The starting design was an antibody Fv set against the Rho-binding antiterminator of Pseudoalteromonas. The effects on binding described here may be plausible, but they and the structures were computed, not measured.

Target: MLSCEQHDYLEVACVYHFELEVTTTDGHSYLGLAKDVRYENKTQCLVLESGSVQNAVSIAQITSLVALTDNPYFQRVDAGF

Starting design: VH: QVQLVQSGAEVKKPGSSVKVSCKASGGSISNSAISWVRQAPGQGLEWMGWIIAKKGKTNYAQKFQGRVIITADESSNTAYMELNSLKSEDTAVYYCAKGPKFKDYLTGKIIAIILTIWGQGTMVTVSS VL: DIVLTQTPLSLPVSLGDQASISCRSSQSLLNSYGDNMLHWYLQKPGQSPKLLIYKASNRLSGVPDRFSGSGSGTDFTLKISRVEAEDLGVYFCSQSGQNLTTTFGAGTKLELK

Structure prediction before any mutation:
């Protein structure tokens, strides 16, 4: 579960289209360009694009974000409790 | 969406050189590693090397060291692979591929490159 | 240098069969961060290779859940729970950890009996 500051990093990643590796509570990882934060199936999701395919990852389930794009904002963000 | 589009097929004589281009669209090569992989007819995949475009840093497979030159032009968003002293066994489809760089969190050093996006391939035929 | 050995090199199947492909590395692919730097690609006839699974077990977006990767260290397996026609082609394992080089296995051709 991300802090308020960590939610701001998601917005920056979407604005600048960072490539991310996102890990969720079940231990799965997702790889793609950050496209948007939107509501899907009554949950707030990060949309990742890999090639022509998009995947919606529940933000509440995110345990880590790794920026694979060099940027001045973050390299790795781990969700706190 | 990010795409890699390669230059067209080439027919070359032994002893000559070939330079294949790989133009990216929908994303910048400036923070990417661009890799080159070839495949002889009916054979498997053979990695040739990569370039990190922004730094101009290259890494070549030992087999191709001294014969391959990989370059990048950030202004045209294009990577190139030049293979010199061509032999008939260099007849192959040549692919460019791009993907994320995984880094050591503390040092910033690149620890792995994974090939997520591939060009369409360029057939290079070397025959007398 | 790391050598990747795939078995079998040819795997004839009927549609609906379970398929299993092995990749053995001459050296451990487990890095100091706990990641197994072993990846699986599929090349369908006339197409470029496509990444299916990275870091041994992570499916790329759009890859069906009938594909699963497992293994650690030196021994890795790709499984397809129910083979479909679109799964036919050549599967390559690959490593990306040694000195930022890439090595491919020889490939496993998944084909109809």
């Amino acid at each position: 579960m991300l802090s308020c500051e960590q939610h701001d990093y998601l917005e920056v990643a979407c604005v600048y289209h960072f490539e991310l590796e996102v890990t969720t509570t079940d231990g799965h990882s997702y790889l793609g360009l950050a496209k948007d934060v939107r509501y899907e199936n009554k949950t707030q999701c990060l949309v990742l694009e890999s090639g022509s395919v998009q995947n919606a990852v529940s933000i509440a389930q995110i345990t880590s974000l790794v920026a694979l794009t060099d940027n001045p904002y973050f390299q790795r963000v781990d969700a706190g409790f | 969406q990010v795409q890699l589009v390669q230059s067209g097929a080439e027919v070359k004589k032994p002893g000559s050189s070939v330079k294949v281009s790989c133009k990216a669209s929908g994303g910048s090569i400036s923070n990417s590693a661009i890799s080159w992989v070839r495949q002889a007819p009916g054979q498997g995949l053979e990695w040739m090397g990569w370039i990190i475009a922004k730094k101009g840093k290259t890494n070549y497979a030992q087999k191709f060291q001294g014969r391959v030159i990989i370059t990048a032009d950030e202004s045209s968003n294009t990577a190139y692979m030049e293979l010199n002293s061509l032999k008939s066994e260099d007849t192959a489809v040549y692919y460019c591929a791009k993907g994320p760089k995984f880094k050591d969190y503390l040092t910033g050093k690149i620890i792995a490159i994974i090939l997520t996006i591939w060009g369409q391939g360029t057939m290079v035929t070397v025959s007398s | 240098d790391i050598v990747l050995t795939q078995t079998p090199l040819s795997l004839p199947v009927s549609l609906g069969d379970q398929a299993s492909i092995s990749c053995r590395s001459s050296q451990s692919l487990l890095n100091s961060y706990g990641d197994n730097m072993l990846h699986w690609y599929l090349q369908k006839p006339g197409q470029s290779p496509k990444l299916l699974i990275y870091k041994a077990s992570n499916r790329l977006s759009g890859v069906p859940d009938r594909f699963s990767g497992s293994g650690s260290g030196t021994d890795f397996t790709l499984k397809i729970s129910r083979v479909e026609a679109e799964d036919l082609g050549v599967y390559f394992c690959s490593q990306s950890g040694q000195n930022l080089t890439t090595t491919f296995g020889a490939g496993t051709k998944l084909e109809l009996k």

Numbering is sequential along the heavy chain (HC), light chain (LC) and target. CDR-H3 made much of the contact. HC P100 lay against target E19, L31 and L68, HC F102 against E21 and L68, and HC Y105 against R76, while HC K101 and K103 formed salt bridges with target D70. LC Y54 hydrogen-bonded to target E21, LC K55 paired with the same acid, and LC Y54 and L60 covered target L31.

## Mutant 1: HC 100 and 116

Changing P to V at HC position 100 and T to R at HC position 116, both in CDR-H3, was predicted to impair binding. The proline had rested on target E19, L31 and L68, the threonine had only grazed E19 and L31, and the mutant could not be placed reliably. Lost loop rigidity or a crowding arginine could be responsible.

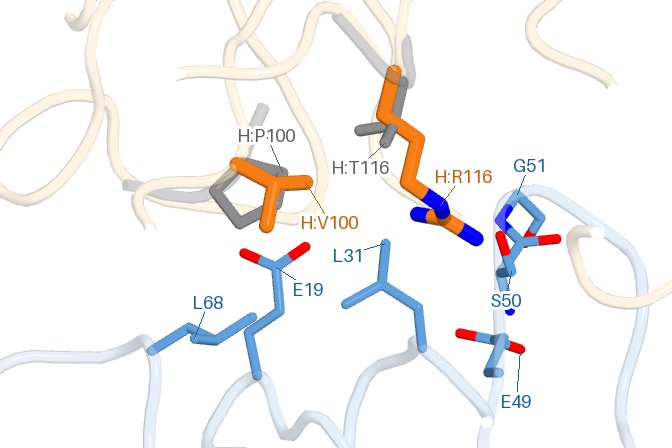
HC P100V and T116R overlaid on the earlier pose near target E19, L31 and L68, with old side chains gray, new ones orange and target residues blue. Dashes in these pictures mark polar contacts in a single prediction; the description keeps to bonds found in a majority of the models.

## Mutant 2: HC 55 and LC 60

With K to Y at HC position 55 and L to Y at LC position 60, the mutant outperformed the start in silico. In CDR-H2, the lysine had made no lasting contact, whereas the tyrosine packed against target D70 and hydrogen-bonded to it. In CDR-L2, Y60 kept target L31 and added S50. HC N31 also engaged D70, and LC Y54 moved its hydrogen bond from target E21 to S29. Either tyrosine may have helped, and both were carried forward.

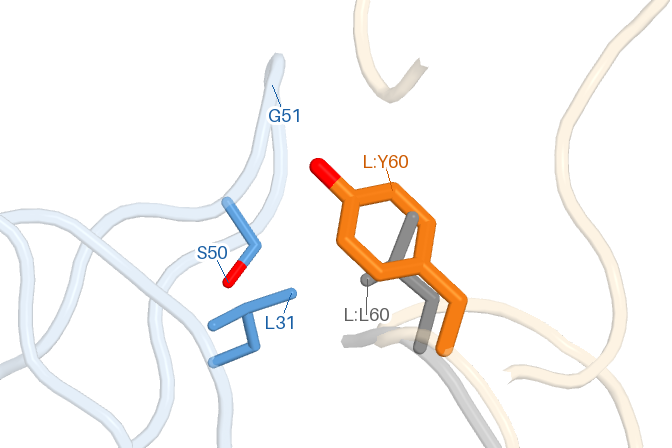
LC L60Y beside target L31, S50 and G51.

## Mutant 3: HC 101 and 102

Substituting K to L at HC position 101 and F to Y at HC position 102 was predicted to be severely damaging. No dependable pose emerged. Leucine cannot replace the salt bridge to target D70, and tyrosine adds a hydroxyl to a ring that had lain on nonpolar target L31 and L68, so either could have hurt.

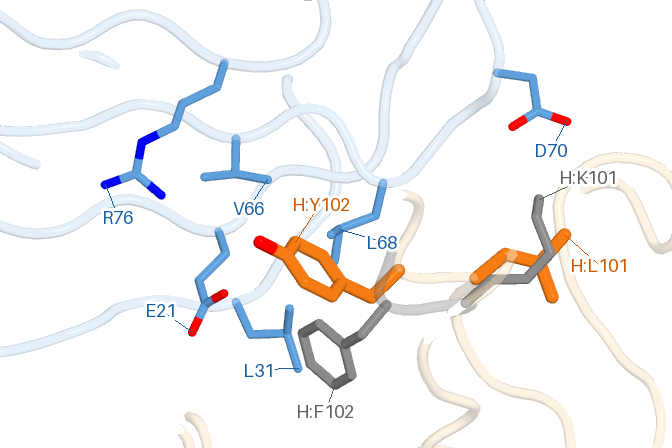
HC K101L and F102Y overlaid on the earlier pose near target L31, L68 and D70.

## Mutant 4: LC 58

N to Y at LC position 58 gave a mutant expected to be a much weaker binder. The CDR-L2 asparagine had sat against target S29, and the tyrosine version found no convincing placement. The larger ring may have been hard to accommodate in this design.

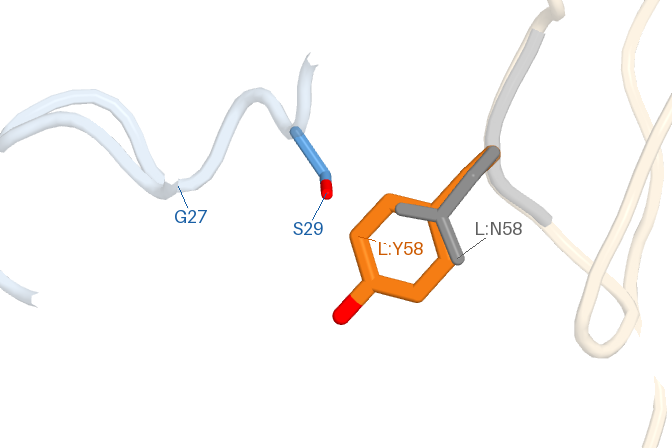
LC N58Y overlaid on the earlier pose beside target G27 and S29.

## Mutant 5: HC 54 and LC 54

Together, K to I at HC position 54 and Y to F at LC position 54 were predicted to be advantageous. The CDR-H2 lysine had only brushed target D70, and the isoleucine made no persistent contact. In the LC framework, phenylalanine gave up the hydrogen bond to target S29 but lay along S29, Y30 and L31. HC K101 and LC N58 gained hydrogen bonds to the target backbone at L68 and S29 respectively, while HC P100 and LC Y60 left L31. Closer seating on the strand may explain the gain, though neither substitution was tested alone. This became the best design so far.

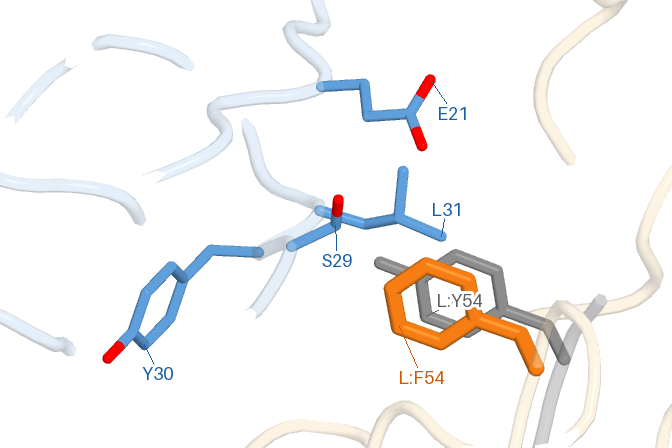
LC Y54F beside target E21, S29, Y30 and L31.

## Mutant 6: HC 101 and 105

A mutant carrying K to E at HC position 101 and Y to H at HC position 105 underperformed badly in silico. Its pose was uncertain. Glutamate probably repelled target D70, the lysine's former partner, and histidine offered a smaller ring where tyrosine had covered target Q75 and R76.

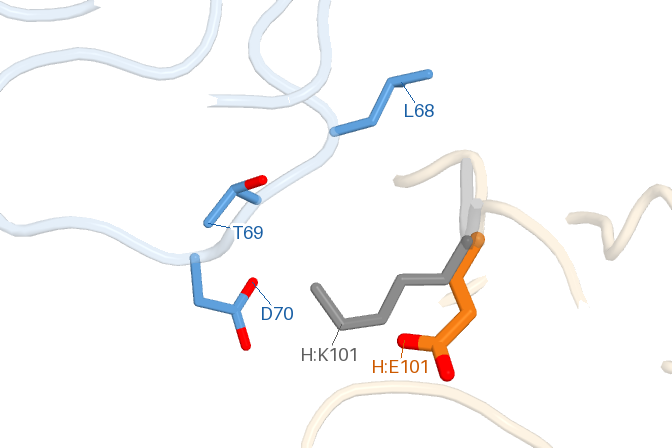
HC K101E beside target L68, T69 and D70.

## Mutant 7: HC 101 and LC 59

Pairing K to N at HC position 101 with R to Q at LC position 59 was predicted to impair binding greatly. Again the complex could not be modelled with confidence. The CDR-L2 arginine had scarcely reached target H28, whereas the lysine had bonded to D70 and the L68 backbone. Every replacement of K101 fared poorly, suggesting that its charge and reach mattered, although each came with another substitution.

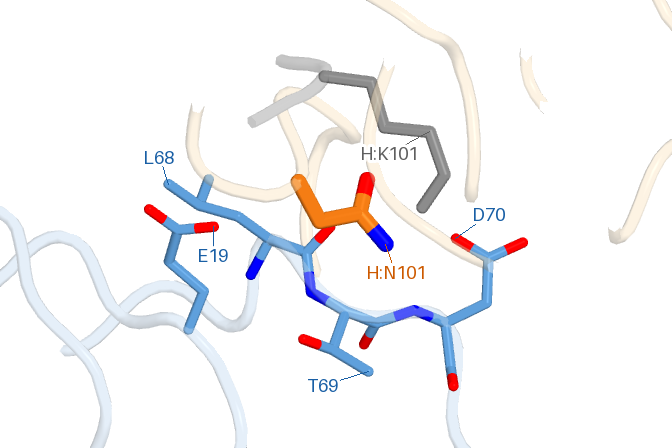
HC K101N overlaid on the earlier pose near target E19, L68, T69 and D70.

## Mutant 8: LC 58

N to Y at LC position 58, now in the design from mutant 5, was predicted to be highly damaging. The tyrosine still touched target S29 but lacked the asparagine's hydrogen bond to its backbone. HC F102 also lost target L31 and LC F54 lost Y30, suggesting that the ring disturbed nearby packing.

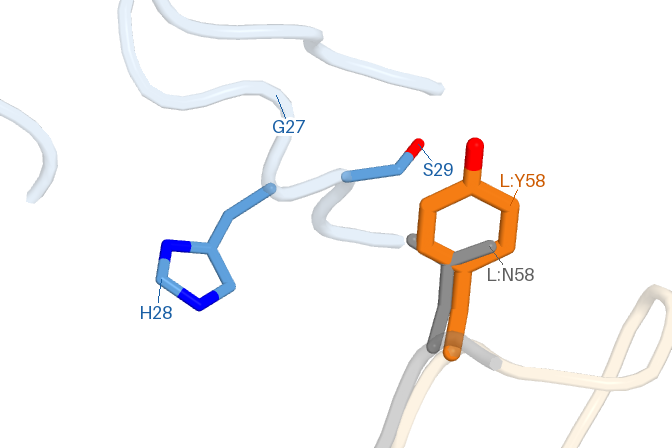
LC N58Y beside target G27, H28 and S29.

## Mutant 9: HC 105

With Y to G at HC position 105, the design was expected to be a far weaker binder. Glycine hardly reached target Q75 and R76, where the ring had packed. LC Y60 regained target L31, but LC F54 lost Y30. This lone substitution points to a need for the side chain, though added loop flexibility may also have contributed.

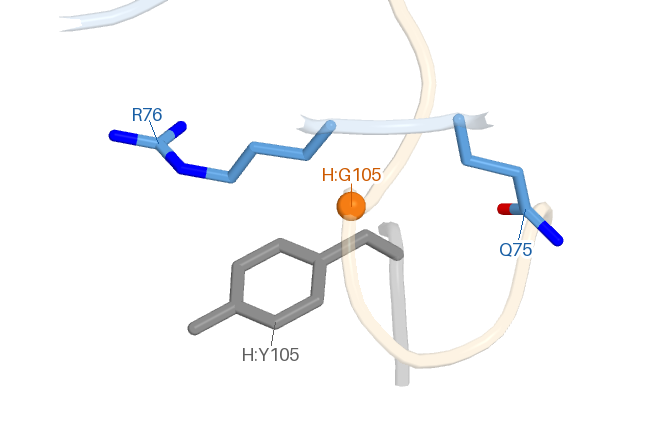
HC Y105G beside target Q75 and R76.

## Mutant 10: HC 100 and LC 54

The combination of P to H at HC position 100 and F to Y at LC position 54 underperformed by a wide margin in silico. No trustworthy pose was found. Histidine replaced a compact ring lying on target E19 and L68, and tyrosine restored a hydroxyl beside target S29 to L31. Earlier designs had docked with that tyrosine, which casts suspicion on the histidine without isolating it.

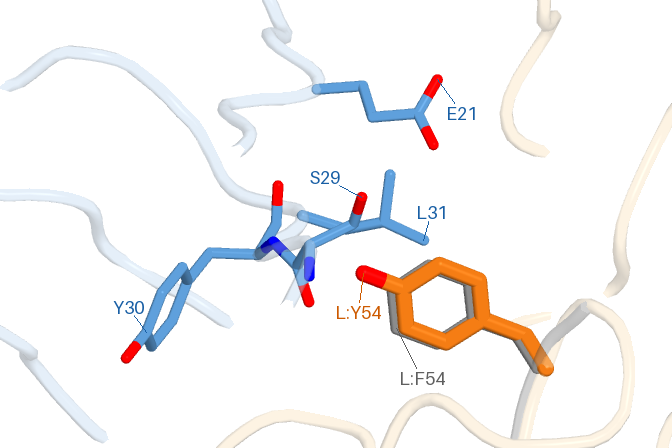
LC F54Y overlaid on the earlier pose near target E21, S29, Y30 and L31.

## Mutant 11: LC 33

Y to N at LC position 33 was predicted to improve binding. Neither residue at this CDR-L1 site held any contact with the target. Elsewhere, HC Y105 gained packing on target V66 and a hydrogen bond to R76, but the contacts do not show how the substitution caused this. The mutant became the best design so far.

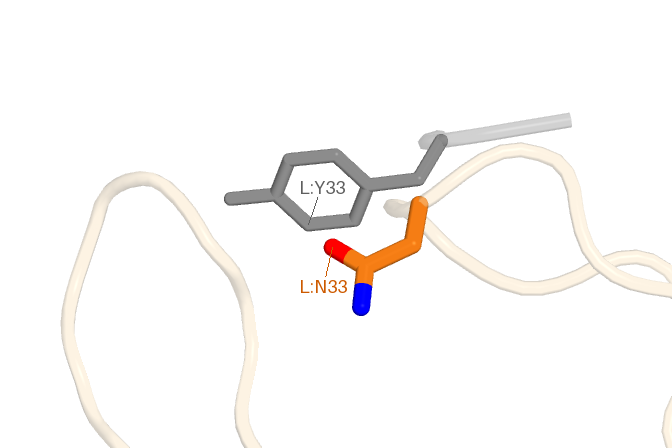
LC Y33N, with no target residue close enough to be drawn.

## Mutant 12: HC 102 and LC 58

F to W at HC position 102, with N to Y at LC position 58, was predicted to be very damaging. The mutant had no well-defined pose. Tryptophan may have been too large for the space over target L31 and L68, but the tyrosine, which removed the amide bonded to target S29, had already fared poorly alone.

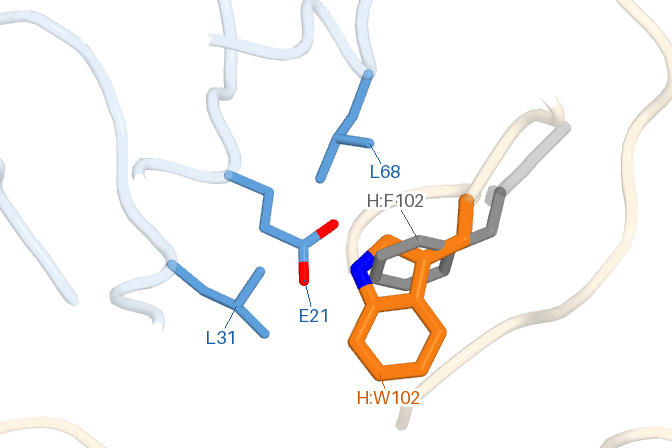
HC F102W overlaid on the earlier pose near target E21, L31 and L68.

## Mutant 13: HC 31 and 55

Changing N to D at HC position 31 and Y to Q at HC position 55 yielded what was expected to be a weaker binder. The CDR-H1 asparagine had touched target T69 and D70 and bonded to the D70 backbone. Aspartate kept none of this, perhaps through charge repulsion. Glutamine lost the tyrosine's hydrogen bond and only skimmed D70, and HC K101 lost its bond to the target L68 backbone.

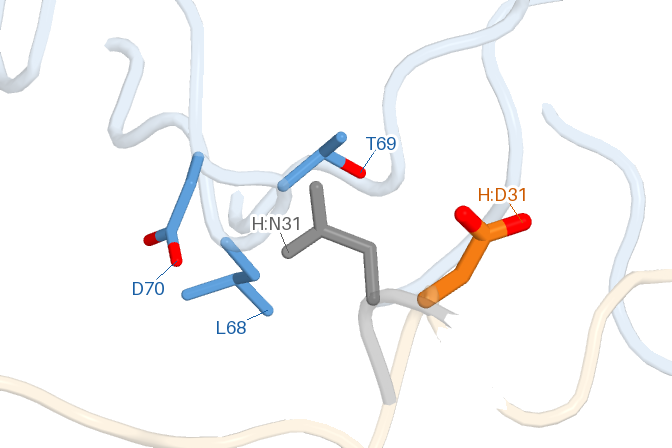
HC N31D beside target L68, T69 and D70.

## Mutant 14: HC 116

T to L at HC position 116 was predicted to be tolerated, with no clear gain. Threonine had grazed target L31 and leucine grazed E19, as fits a position at the margin of the interface. HC Q1 gained a hydrogen bond to the target S52 backbone, but the substitution was not kept.

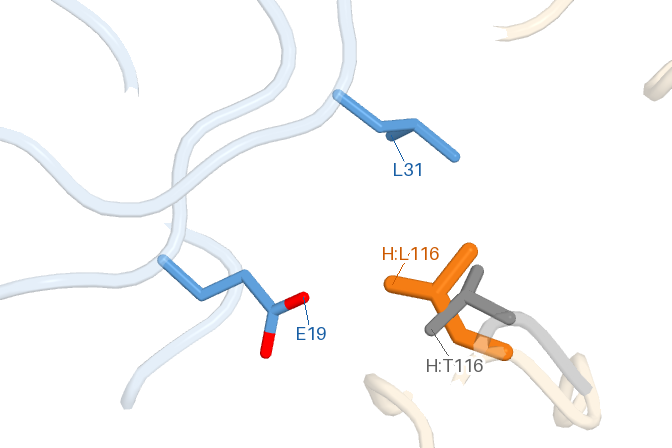
HC T116L beside target E19 and L31.

## Mutant 15: HC 116 and LC 58

Combining T to L at HC position 116 with N to Y at LC position 58 left predicted binding about unchanged. The leucine remained peripheral. The tyrosine lost the backbone bond to target S29 but lay against H28 and S29, while HC S32 gained a hydrogen bond and HC K98 a salt bridge to target E19. These contacts may have offset the loss, so the tyrosine's cost appeared to depend on context. Neither substitution was retained.

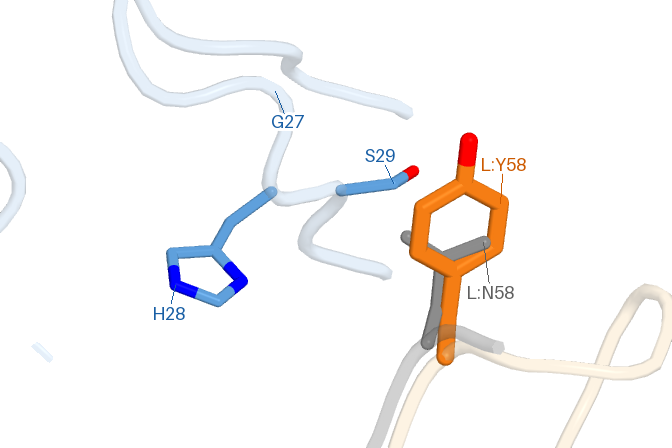
LC N58Y beside target G27, H28 and S29.

## Mutant 16: HC 100 and LC 61

P to G at HC position 100 and S to D at LC position 61 were predicted to impair binding sharply. Glycine lost most of the proline's packing on target E19 and L68, and HC K101 lost its bond to the L68 backbone. The CDR-L2 serine had hydrogen-bonded to target S50 and N55 and touched V53, whereas aspartate merely rested against S50 and N55. A looser loop and lost hydrogen bonds could each have contributed.

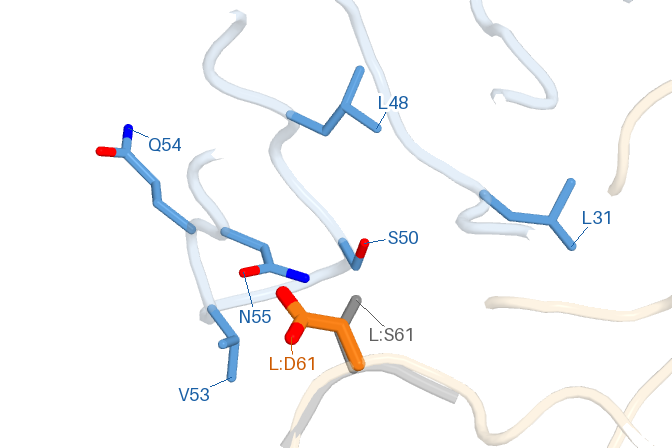
LC S61D beside target S50, V53 and N55.

## What the target wants

Mutant 11 was the best design overall and far outperformed the start in silico, with a confidently modelled interface. It carried K to I at HC position 54, K to Y at HC position 55, and Y to N, Y to F and L to Y at LC positions 33, 54 and 60.

Final design: VH: QVQLVQSGAEVKKPGSSVKVSCKASGGSISNSAISWVRQAPGQGLEWMGWIIAIYGKTNYAQKFQGRVIITADESSNTAYMELNSLKSEDTAVYYCAKGPKFKDYLTGKIIAIILTIWGQGTMVTVSS VL: DIVLTQTPLSLPVSLGDQASISCRSSQSLLNSNGDNMLHWYLQKPGQSPKLLIFKASNRYSGVPDRFSGSGSGTDFTLKISRVEAEDLGVYFCSQSGQNLTTTFGAGTKLELK

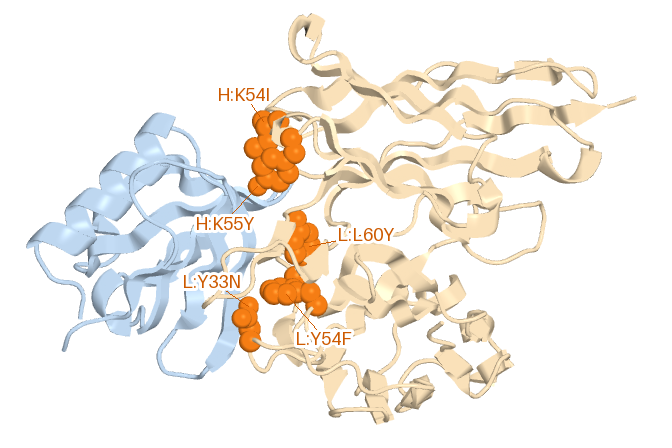
The final complex, with the target pale blue, the binder pale orange and side chains that differ from the start as orange spheres.

Around target D70, the predictions favor lysines at HC 101 and 103, neutral hydrogen bonders at HC N31 and Y55, and packing from HC I54. Target L31 and L68 suit nonpolar rings, with F at HC 102 and LC 54 and a compact proline at HC 100. Target V66 and R76 call for an aromatic hydrogen bonder such as HC Y105. On the LC side, K55 pairs with target E21, Y60 covers S50, and small polar N58 and S61 bond to the S29 backbone and to S50 and N55, respectively.

The predictions argue against acids near target D70, glycine at HC 105 and, in most contexts, tyrosine at LC 58. Replacing HC P100, K101 or F102, or LC S61, also looks risky, though those substitutions were only tested in pairs.